# A nanobody on a tetraphosphatase: eighteen trials at one interface

The target is the bis(5'-nucleosyl)-tetraphosphatase (symmetrical) from *Leptospira*, and the binder is a nanobody.

Target sequence: MSEDDWIEFFSKEVPKHITESRWQHCLRVANFAKRLSDLNHNQNQKKAYLAGILHDITKQKKTEFHLDLFGIKNLLDQVKTMPKEAYHAWSAPIYIEIEFGYQDASVFQAIRSHTMGGKNMGLLEKILYASDFLGSEYAGRQELFPFWVEKVEKDLNFGVNLKASQTINNLIESKRPISETTLETYHNSLPKNTE

Starting nanobody, the first baseline: QVQLQESGGGLVQAGGSLRLSCAASRSTSDAFSMNWYRQPPGMQRELVATIAGRVNINYADSVKGRFTISRDRARNTVYLQMNSLKPEDTGVYYCNADYRDYLSGSRDDYWGQGTQVTVSS

Backbone model:
């Protein structure tokens, strides 16, 4: 199946697994990811779109569903220190591969990094990470949203830093733990010092 | 650790049909794909058909429209329906389970012993 065939198939399939509201989020993320991919000279705009529509396919599954998939792939030790809110980032690639026979290393790596980021994210990982924030209902309600979109389109690392900082602020306000991975994502996306 | 056993081969006239079966010793739902290969006399083994997940099905160009791969997950069995057989389809047909692991990059696969298909003119 071509990437276009997969986009057509998953555009019909993913809505069966999540609420309509979550599907509309996935569509916004996919459209931002395609746009940011184009602006950053990523030749894989279709993979960026696929990553967007796929990233939350297992988001609304119960904890047992995720753990069963991790068991099948012998990942339980790797994920046991991970917050439950990040489980779908790791279970979605497994589910997509086993259930539908789609596999792509770059798409799956972007999905795995979309919740907490990573120390050394590649281009597609950064695109999906920033697009997930821009596609959120929270971001869309902010008075600064048009300014954020404009800034992210000019500087992808601004988008990475924006999501990381907004995530950190939300965790502080809700008095929840902040993962070391999220802190590394924030740190590594700061503007570089000038000499 | 899966054992695969092919059956259903034999001698058939050109234009005829055969149905091959591949019985697995346990569920193969954790495999990336189930595949049929064939080895024509004096030639290298070649991929004939692939089934991955529920919807990802592919065929070699030489068999498209004539062969159909299918899976019965309840019986742990994969089938190859071969119609409009040609002498060029003669060979040993092998079932294969591909346990590709995209996280580690490692790949294990398992093979059956094969079943002979002979298509006479």
């Amino acid at each position: 199946m071509s990437e276009d065939d997969w986009i057509e198939f998953f555009s019909k399939e993913v809505p069966k697994h999540i609420t309509e509201s979550r599907w509309q989020h996935c569509l916004r993320v996919a459209n931002f990811a395609k746009r940011l991919s184009d602006l950053n000279h990523n030749q894989n705009q279709k993979k960026a779109y696929l990553a967007g529509i796929l990233h939350d396919i297992t988001k609304q599954k119960k904890t047992e569903f995720h753990l069963d998939l991790f068991g099948i792939k012998n990942l339980l030790d790797q994920v046991k220190t991970m917050p439950k809110e990040a489980y779908h980032a790791w279970s979605a690639p497994i589910y997509i591969e086993i259930e539908f026979g789609y596999q792509d290393a770059s798409v799956f790596q972007a999905i795995r990094s979309h919740t907490m980021g990573g120390k050394n994210m590649g281009l597609l990982e950064k695109i999906l990470y920033a697009s997930d924030f821009l596609g959120s209902e929270y971001a869309g309600r902010q008075e600064l949203f048009p300014f954020w979109v404009e800034k992210v389109e000019k500087d992808l690392n601004f988008g990475v830093n924006l999501k990381a900082s907004q995530t950190i602020n939300n965790l502080i306000e809700s008095k929840r733990p902040i993962s070391e991975t999220t802190l590394e994502t924030y740190h590594n996306s700061l503007p570089k010092n000038t000499e | 650790q899966v054992q695969l056993q092919e059956s259903g081969g034999g001698l058939v006239q050109a234009g005829g049909s055969l149905r091959l079966s591949c019985a697995a010793s346990r569920s193969t739902s954790d495999a990336f794909s189930m595949n049929w290969y064939r080895q024509p006399p004096g030639m290298q083994r070649e991929l004939v058909a692939t089934i991955a997940g529920r919807v990802n099905i592919n065929y070699a160009d030489s068999v498209k429209g004539r062969f159909t791969i299918s899976r019965d997950r309840a019986r742990n069995t994969v089938y190859l329906q071969m119609n409009s057989l040609k002498p060029e389809d003669t060979g040993v047909y092998y079932c294969n389970a591909d346990y590709r692991d995209y996280l580690s990059g490692s790949r294990d696969d398992y093979w059956g012993q094969g079943t002979q298909v002979t298509v006479s003119s």

Every structure and every verdict on binding in this talk comes from computation; nothing here has been tested at the bench.

## Trial 1: S29V/S106A

S29V is in CDR1 and S106A is in CDR3. The pair is more likely to bind, by the model, and by a plain margin, so both changes enter the baseline. Before the change, binder S29 only grazes target I98. V29 grazes I72 as well, and a greasy valine probably suits two isoleucines better than a polar serine does. Position 106 has no lasting contact with the target in either form, and binder L103 gives up its packing against target L75. The two changes arrive together, so neither can claim the gain.

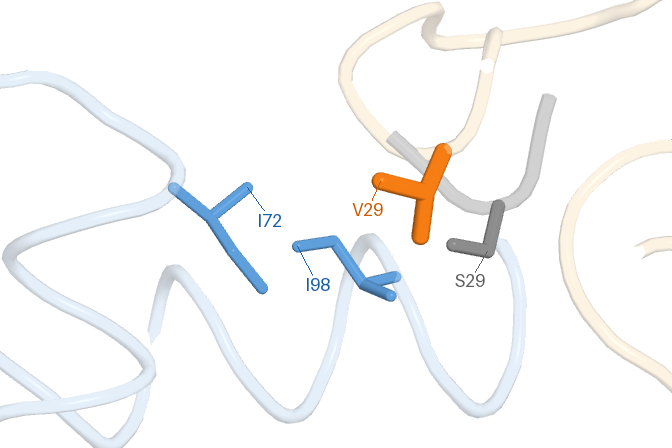
S29V in close-up, with the old side chain in gray, the new one in orange, and target residues I72 and I98 in blue. Each close-up shows one of several predicted models, with close polar atoms joined by dashes; the text counts only contacts that most of the models share.

## Trial 2: R54G/N58L

Both changes are in CDR2. Together they are expected to hurt binding badly, and the baseline stays. In the baseline, R54 forms a salt bridge with target E99, packs against it, and shares a backbone-to-backbone hydrogen bond with it. N58 only brushes target M1. The model cannot place the variant with confidence, so there are no new contacts to read. A likely factor is that glycine has no side chain, and so no charge to offer E99.

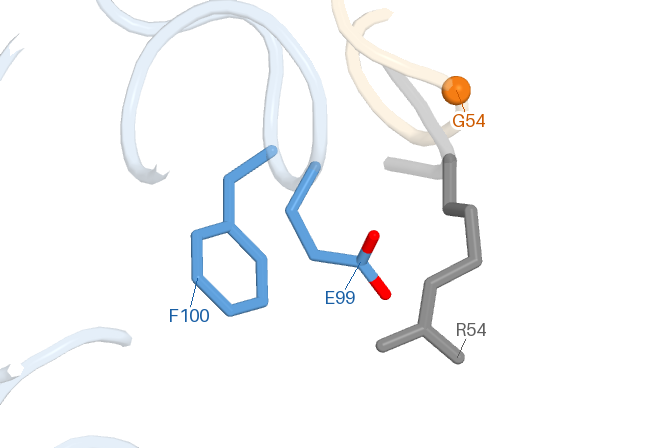
R54G laid onto the earlier design's pose, with target residues E99 and F100.

## Trial 3: V29S/F32L

This trial takes V29 back to serine and changes F32 to leucine, both in CDR1. The pair is computed to be strongly unfavorable, and the baseline is unchanged. V29 has only light contact with target I72 and I98, while F32 packs against E97 and Q103. No trustworthy placement comes back for the variant. Leucine is greasy but not aromatic, so the loss of the ring may matter, though this trial cannot separate the two changes.

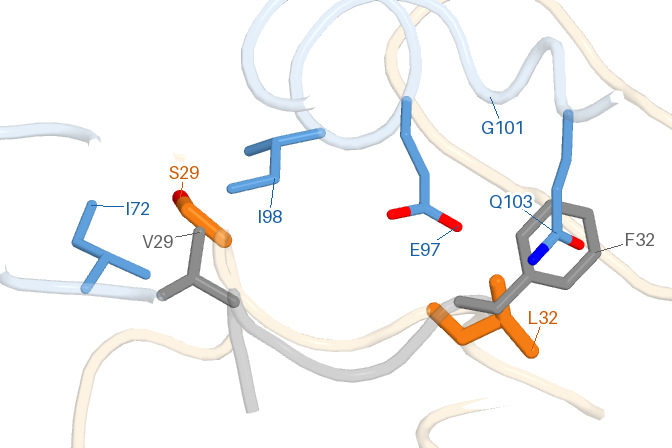
F32L and V29S, with target residues I72, E97, I98, G101 and Q103.

## Trial 4: F32R/L103W

F32R is in CDR1 and L103W is in CDR3. The double change is much less likely to bind, by the model, and is not carried forward. The baseline F32 rests on target E97 and Q103, and L103 rests on target R112. The variant's pose is too uncertain to interpret. Arginine could in principle attract E97, yet that does not rescue the design. Perhaps the flat, uncharged ring is what the site uses, but the tryptophan may be at fault instead.

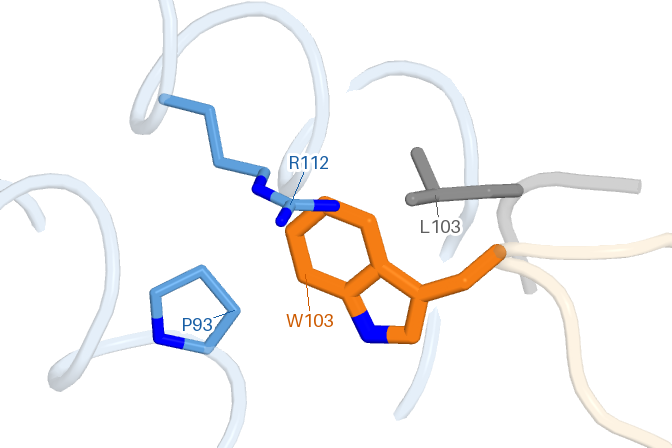
L103W laid onto the earlier design's pose, with target residues P93 and R112.

## Trial 5: R54S/N56M/Y102I

Two changes fall in CDR2 and one, Y102I, in CDR3. The triple is predicted to impair binding, plainly though not drastically, and the baseline stays. This time the new contacts can be read. S54 keeps the backbone-to-backbone hydrogen bond with target E99 and adds one from its side chain to E99's backbone, but the salt bridge is gone. M56 still packs on target W6 and G101, without N56's hydrogen bond to the G101 backbone. I102 gives up target P93, picks up D104, and keeps Q103, A105 and F108, while L103 gains A105. The lost charge pairing is a reasonable suspect, but three changes share the blame.

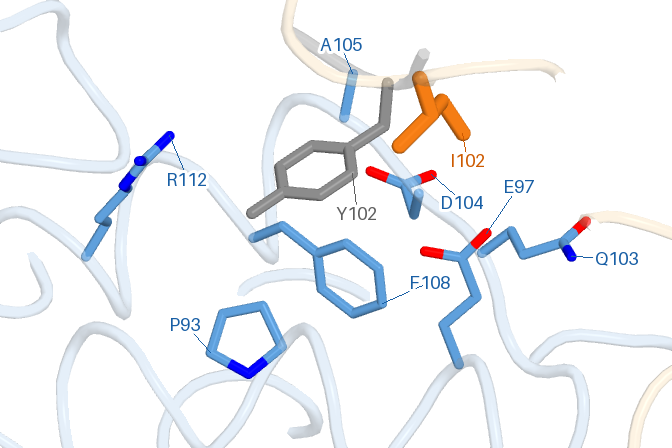
Y102I, with target residues P93, E97, Q103, D104, A105, F108 and R112.

## Trial 6: V29S/D30Y/F32Y

All three changes sit in CDR1. They are predicted to be strongly deleterious together, and the baseline holds. V29 and D30 each make slight contact, V29 with target I72 and I98, D30 with I72 and K73. F32 does the real packing, on E97 and Q103. The variant has no reliable pose. One possible cost is at position 30, where tyrosine removes a negative charge that sits near the positive K73.

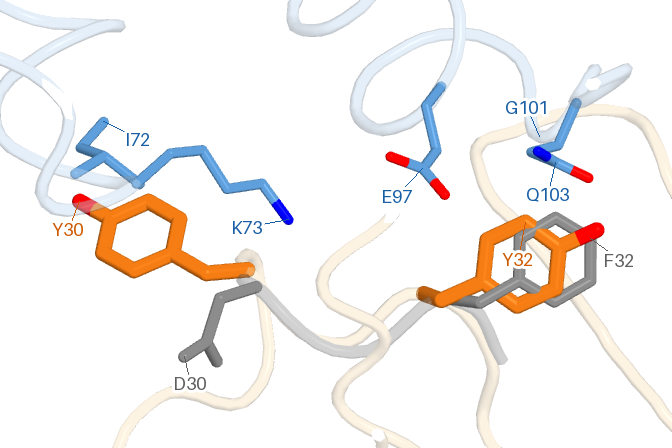
F32Y and D30Y, with target residues I72, K73, E97, G101 and Q103.

## Trial 7: G53I/V55K/N56S

Here three neighbors in CDR2 change at once. The result is expected to hurt binding badly, and none of it is kept. G53 lies lightly along target residues E97 through G101. V55 packs into a greasy patch made by W6, F9 and F100, and N56 packs on W6 and G101 while its side chain hydrogen-bonds to the G101 backbone. The model offers no dependable placement for the variant. Lysine's charge is probably a poor match for that greasy patch.

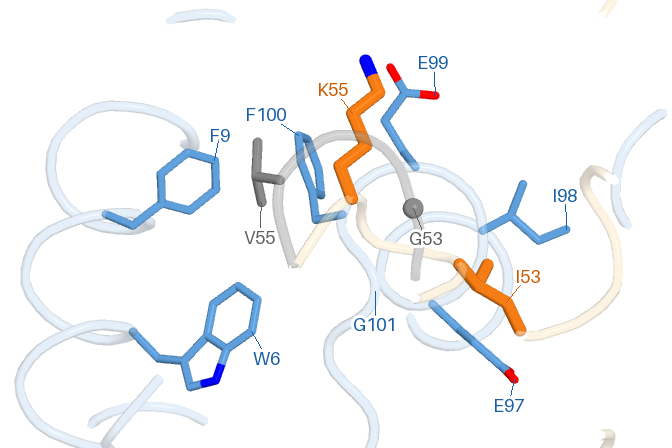
G53I and V55K laid onto the earlier design's pose, with target residues W6, F9, E97, I98, E99, F100 and G101.

## Trial 8: F32Y/R100G/L103M

One change is in CDR1 and two are in CDR3. The triple is far less likely to bind, by the model, and the baseline stays. F32 packs on target E97 and Q103, R100 on Q103, and L103 on R112. Once more the variant's placement is too unsure to read. Tyrosine and methionine are fairly mild swaps, whereas glycine removes the whole side chain that covers Q103. That makes R100G a suspect, not a proven cause.

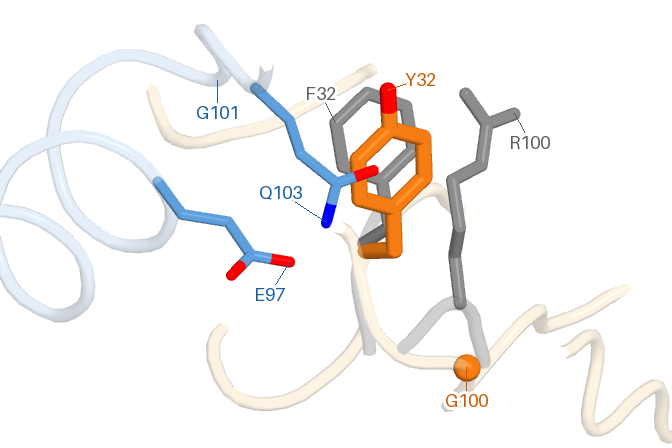
F32Y and R100G laid onto the earlier design's pose, with target residues E97, G101 and Q103.

## Trial 9: V29S/S104T/D108Y

V29S is in CDR1; S104T and D108Y are in CDR3. The set is predicted to improve binding by a plain margin, and all three changes join the baseline. The contacts do not explain it. S29 touches target I72 and I98 as lightly as V29 did, and positions 104 and 108 have no steady contact before or after. What the trial does show is that serine at 29 can sit in a favorable design, so V29S alone is a weak explanation for the losses in trials 3 and 6.

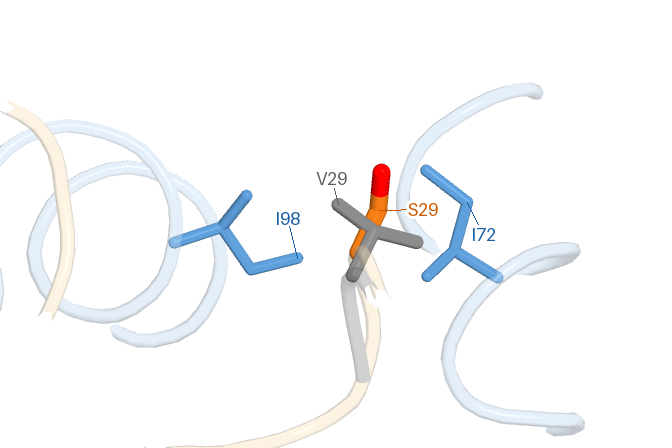
V29S, with target residues I72 and I98.

## Trial 10: G53D/V55A

Both changes are in CDR2. The pair is computed to be highly unfavorable, and the baseline is unchanged. G53 skims target E97 through G101, and V55 packs on W6, F9 and F100. There is no confident new pose to compare. Alanine is still greasy but smaller than valine, so it probably covers less of that patch. G53D may be just as responsible.

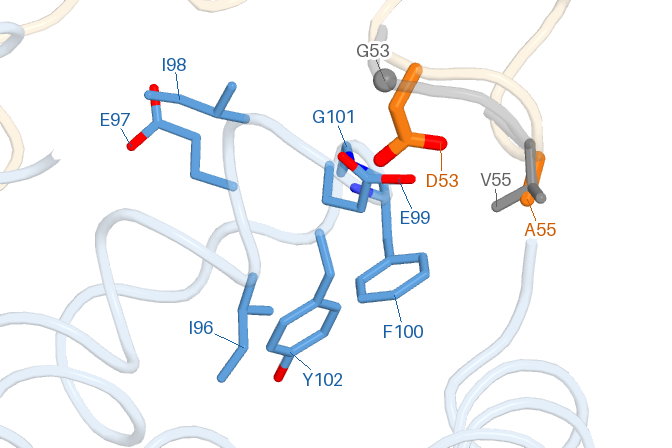
V55A and G53D laid onto the earlier design's pose, with target residues I96, E97, I98, E99, F100, G101 and Y102.

## Trial 11: G53L/R54K/L103Y

Two changes are in CDR2 and one is in CDR3. Together they are expected to hurt binding severely, and the baseline stays. R54 has its salt bridge and backbone hydrogen bond with target E99, and L103 packs on R112. The variant cannot be placed reliably. Lysine keeps the positive charge at 54, so lost charge is not an obvious culprit here. Leucine's bulk at 53, where glycine lies close to the target, is a plausible one.

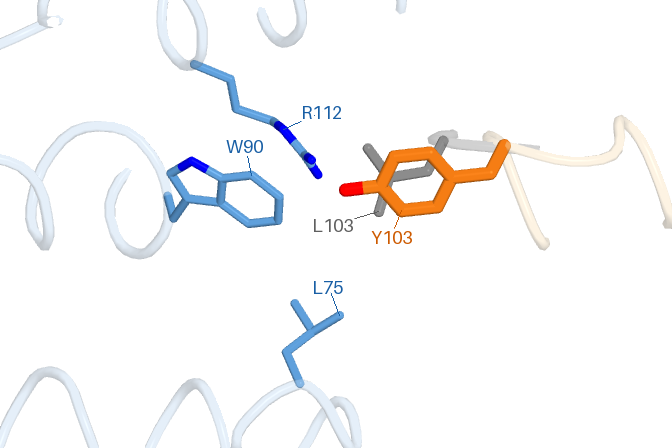
L103Y laid onto the earlier design's pose, with target residues L75, W90 and R112.

## Trial 12: G53D/L103R

G53D returns in CDR2, now beside L103R in CDR3. The model predicts a large loss of binding, and the baseline holds. G53 again runs lightly along target E97 to G101, and L103 packs on target R112. The variant's pose is not trustworthy. As with isoleucine and leucine at 53, aspartate puts a side chain where there was none, and there may be little room for it. L103R could also contribute.

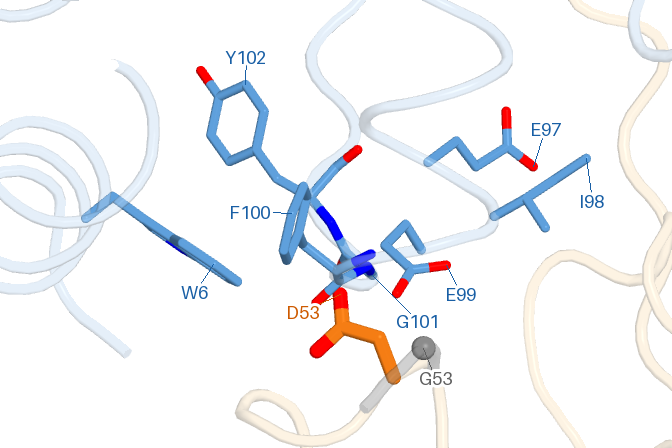
G53D laid onto the earlier design's pose, with target residues W6, E97, I98, E99, F100, G101 and Y102.

## Trial 13: A52I/G53R/R100L

A52I and G53R are in CDR2, and R100L is in CDR3. The triple is much less likely to bind, by the model, and is dropped. A52 grazes target F100 and G101, G53 grazes E97 through G101, and R100 lightly meets K73, E97 and Q103. No clear placement emerges for the variant. Two small residues grow large side by side, so crowding is the simplest inference.

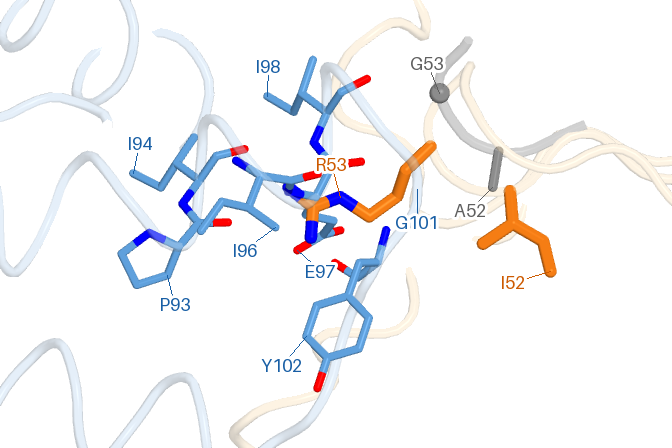
G53R and A52I laid onto the earlier design's pose, with target residues P93, I94, I96, E97, I98, G101 and Y102.

## Trial 14: S29V/Y99F/R100W

S29V is in CDR1; Y99F and R100W are in CDR3. The set is predicted to be beneficial, plainly so, and all three changes enter the baseline. V29 now packs on target I72, and W100 packs on Q103, where R100 had only light contacts. Position 99 never settles on the target. Nearby, F32 adds G101, and the binder's Y102 gains packing on L75 and a side-chain hydrogen bond to the W90 backbone, while losing P93 and F108. L103 lets go of R112. Tryptophan's broad ring may cover Q103 better, but the gain belongs to the set.

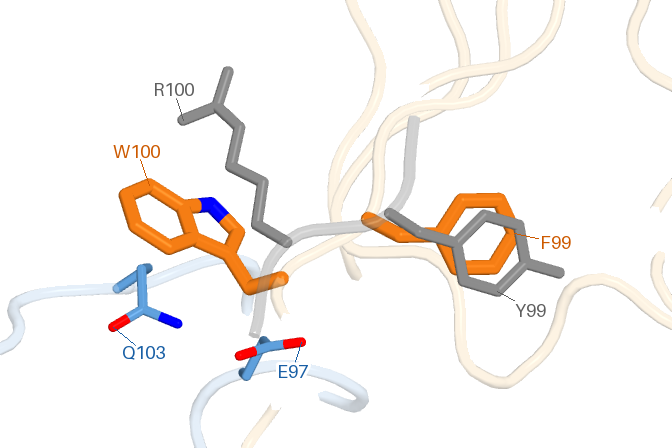
R100W and Y99F, with target residues E97 and Q103.

## Trial 15: R54Y/Y102L

R54Y is in CDR2 and Y102L is in CDR3. The pair is expected to hurt binding badly, and the baseline stays. In the baseline, R54 forms salt bridges with target E13 and E99 and packs on F100, while the binder's Y102 packs on L75, W90, I94 and R112. In the variant, the nanobody is modelled at a different place on the target. Y54 barely meets K175, and L102 lands on Y138, Q166 and N170. Tyrosine cannot replace arginine's charge, which may help explain why the original site is lost.

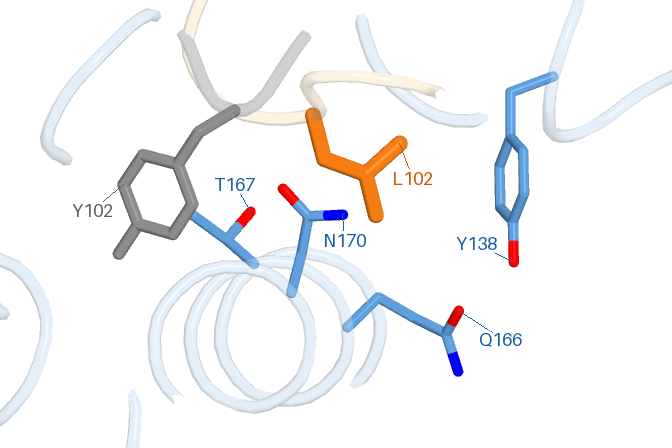
Y102L, with the old binder laid onto the new pose and target residues Y138, Q166, T167 and N170.

## Trial 16: Y102L/L103R

These neighbors are both in CDR3. The double change is computed to be strongly unfavorable, and it is not kept. L102 now packs only on target P93 and I94, without the hydrogen bond to W90's backbone, which leucine's side chain cannot make. R103 merely grazes L75 and Q78, where L103 had packed on both and on W90. W100 gains target A105 and F108, but that does not offset the loss. The missing hydrogen bond is a likely part of the cost.

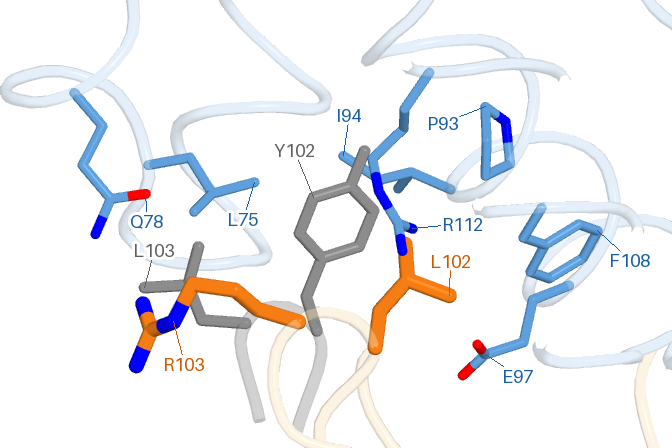
Y102L and L103R, with target residues L75, Q78, P93, I94, E97, F108 and R112.

## Trial 17: V29F/W100R/L103V

One change is in CDR1 and two are in CDR3. The triple is predicted to impair binding by a large margin, and the baseline is unchanged. F29 packs on target I72 and I98, more than V29 managed. R100 falls back to light contact with K73 and Q103, and V103 has no steady contact at all. Valine is smaller than leucine, so it may simply leave L75, Q78 and W90 uncovered.

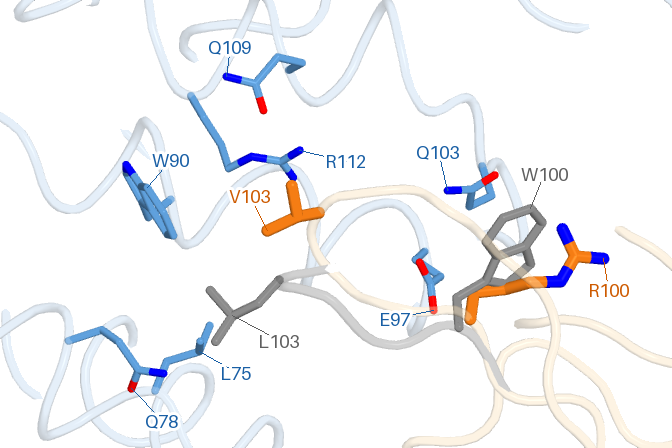
L103V and W100R, with target residues L75, Q78, W90, E97, Q103, Q109 and R112.

## Trial 18: F32Y/L103W

F32Y is in CDR1 and L103W is in CDR3. The pair is far less likely to bind, by the model, and the baseline stands. Y32 hydrogen-bonds to target Q103 and packs on it, but loses E97 and G101. W103 packs on L75, W90, I94 and R112, and framework R73 gains a salt bridge with E99. Meanwhile V29 loses I72, and the binder's Y102 trades L75 and its W90 hydrogen bond for F108. The larger tryptophan may be displacing its neighbor Y102, but with contacts both won and lost, the size of the drop is not fully explained.

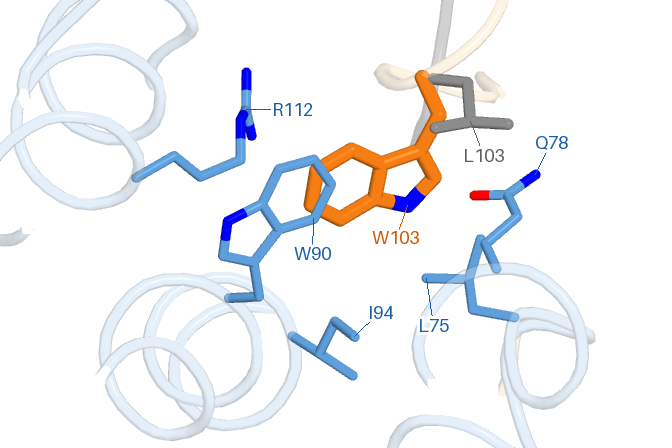
L103W, with target residues L75, Q78, W90, I94 and R112.

## The final design

The best design is the baseline set in trial 14. Relative to the start it carries S29V/Y99F/R100W/S104T/S106A/D108Y, and it is predicted to be far more likely to bind than the starting nanobody.

Final nanobody: QVQLQESGGGLVQAGGSLRLSCAASRSTVDAFSMNWYRQPPGMQRELVATIAGRVNINYADSVKGRFTISRDRARNTVYLQMNSLKPEDTGVYYCNADFWDYLTGARYDYWGQGTQVTVSS

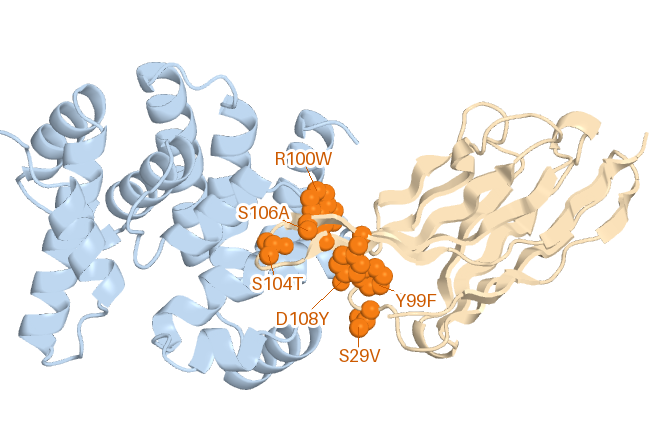
The whole final complex, with the target in pale blue, the binder in pale orange, and the side chains that differ from the start as orange spheres.

## What this target wants from a binder

The predictions favor a binder that meets three kinds of surface at once. The first is acidic: target E13 and E99 pair with R54. Glycine, serine, lysine and tyrosine all fare worse there, always alongside other changes, so keeping arginine is the cautious choice. The second is greasy: target W6, F9 and F100 receive V55, and neither charged lysine nor smaller alanine appears in a successful design. Beside it, N56 adds a hydrogen bond to the G101 backbone that methionine cannot make.

The third surface runs along target L75, Q78 and W90, where Y102 and L103 work side by side. Position 102 seems to want an aromatic residue that can also hydrogen-bond, since isoleucine and leucine both lose ground. Position 103 favors leucine: smaller, larger and charged replacements all sit in losing sets, though none was tried alone.

In CDR1, F32 covers E97, G101 and Q103, and even tyrosine comes with losses. Position 29 is more forgiving, accepting serine or valine. At 100, tryptophan over Q103 appears in the best design, while glycine, leucine and a return to arginine fall in losing ones.

The clearest thing to avoid is a side chain at G53. Isoleucine, leucine, aspartate and arginine differ in charge and shape, yet every set containing one is predicted to do far worse, which points to tight space. Finally, S104T, S106A and D108Y touch nothing steadily but belong to improved sets, a reminder that contacts do not account for everything the model favors.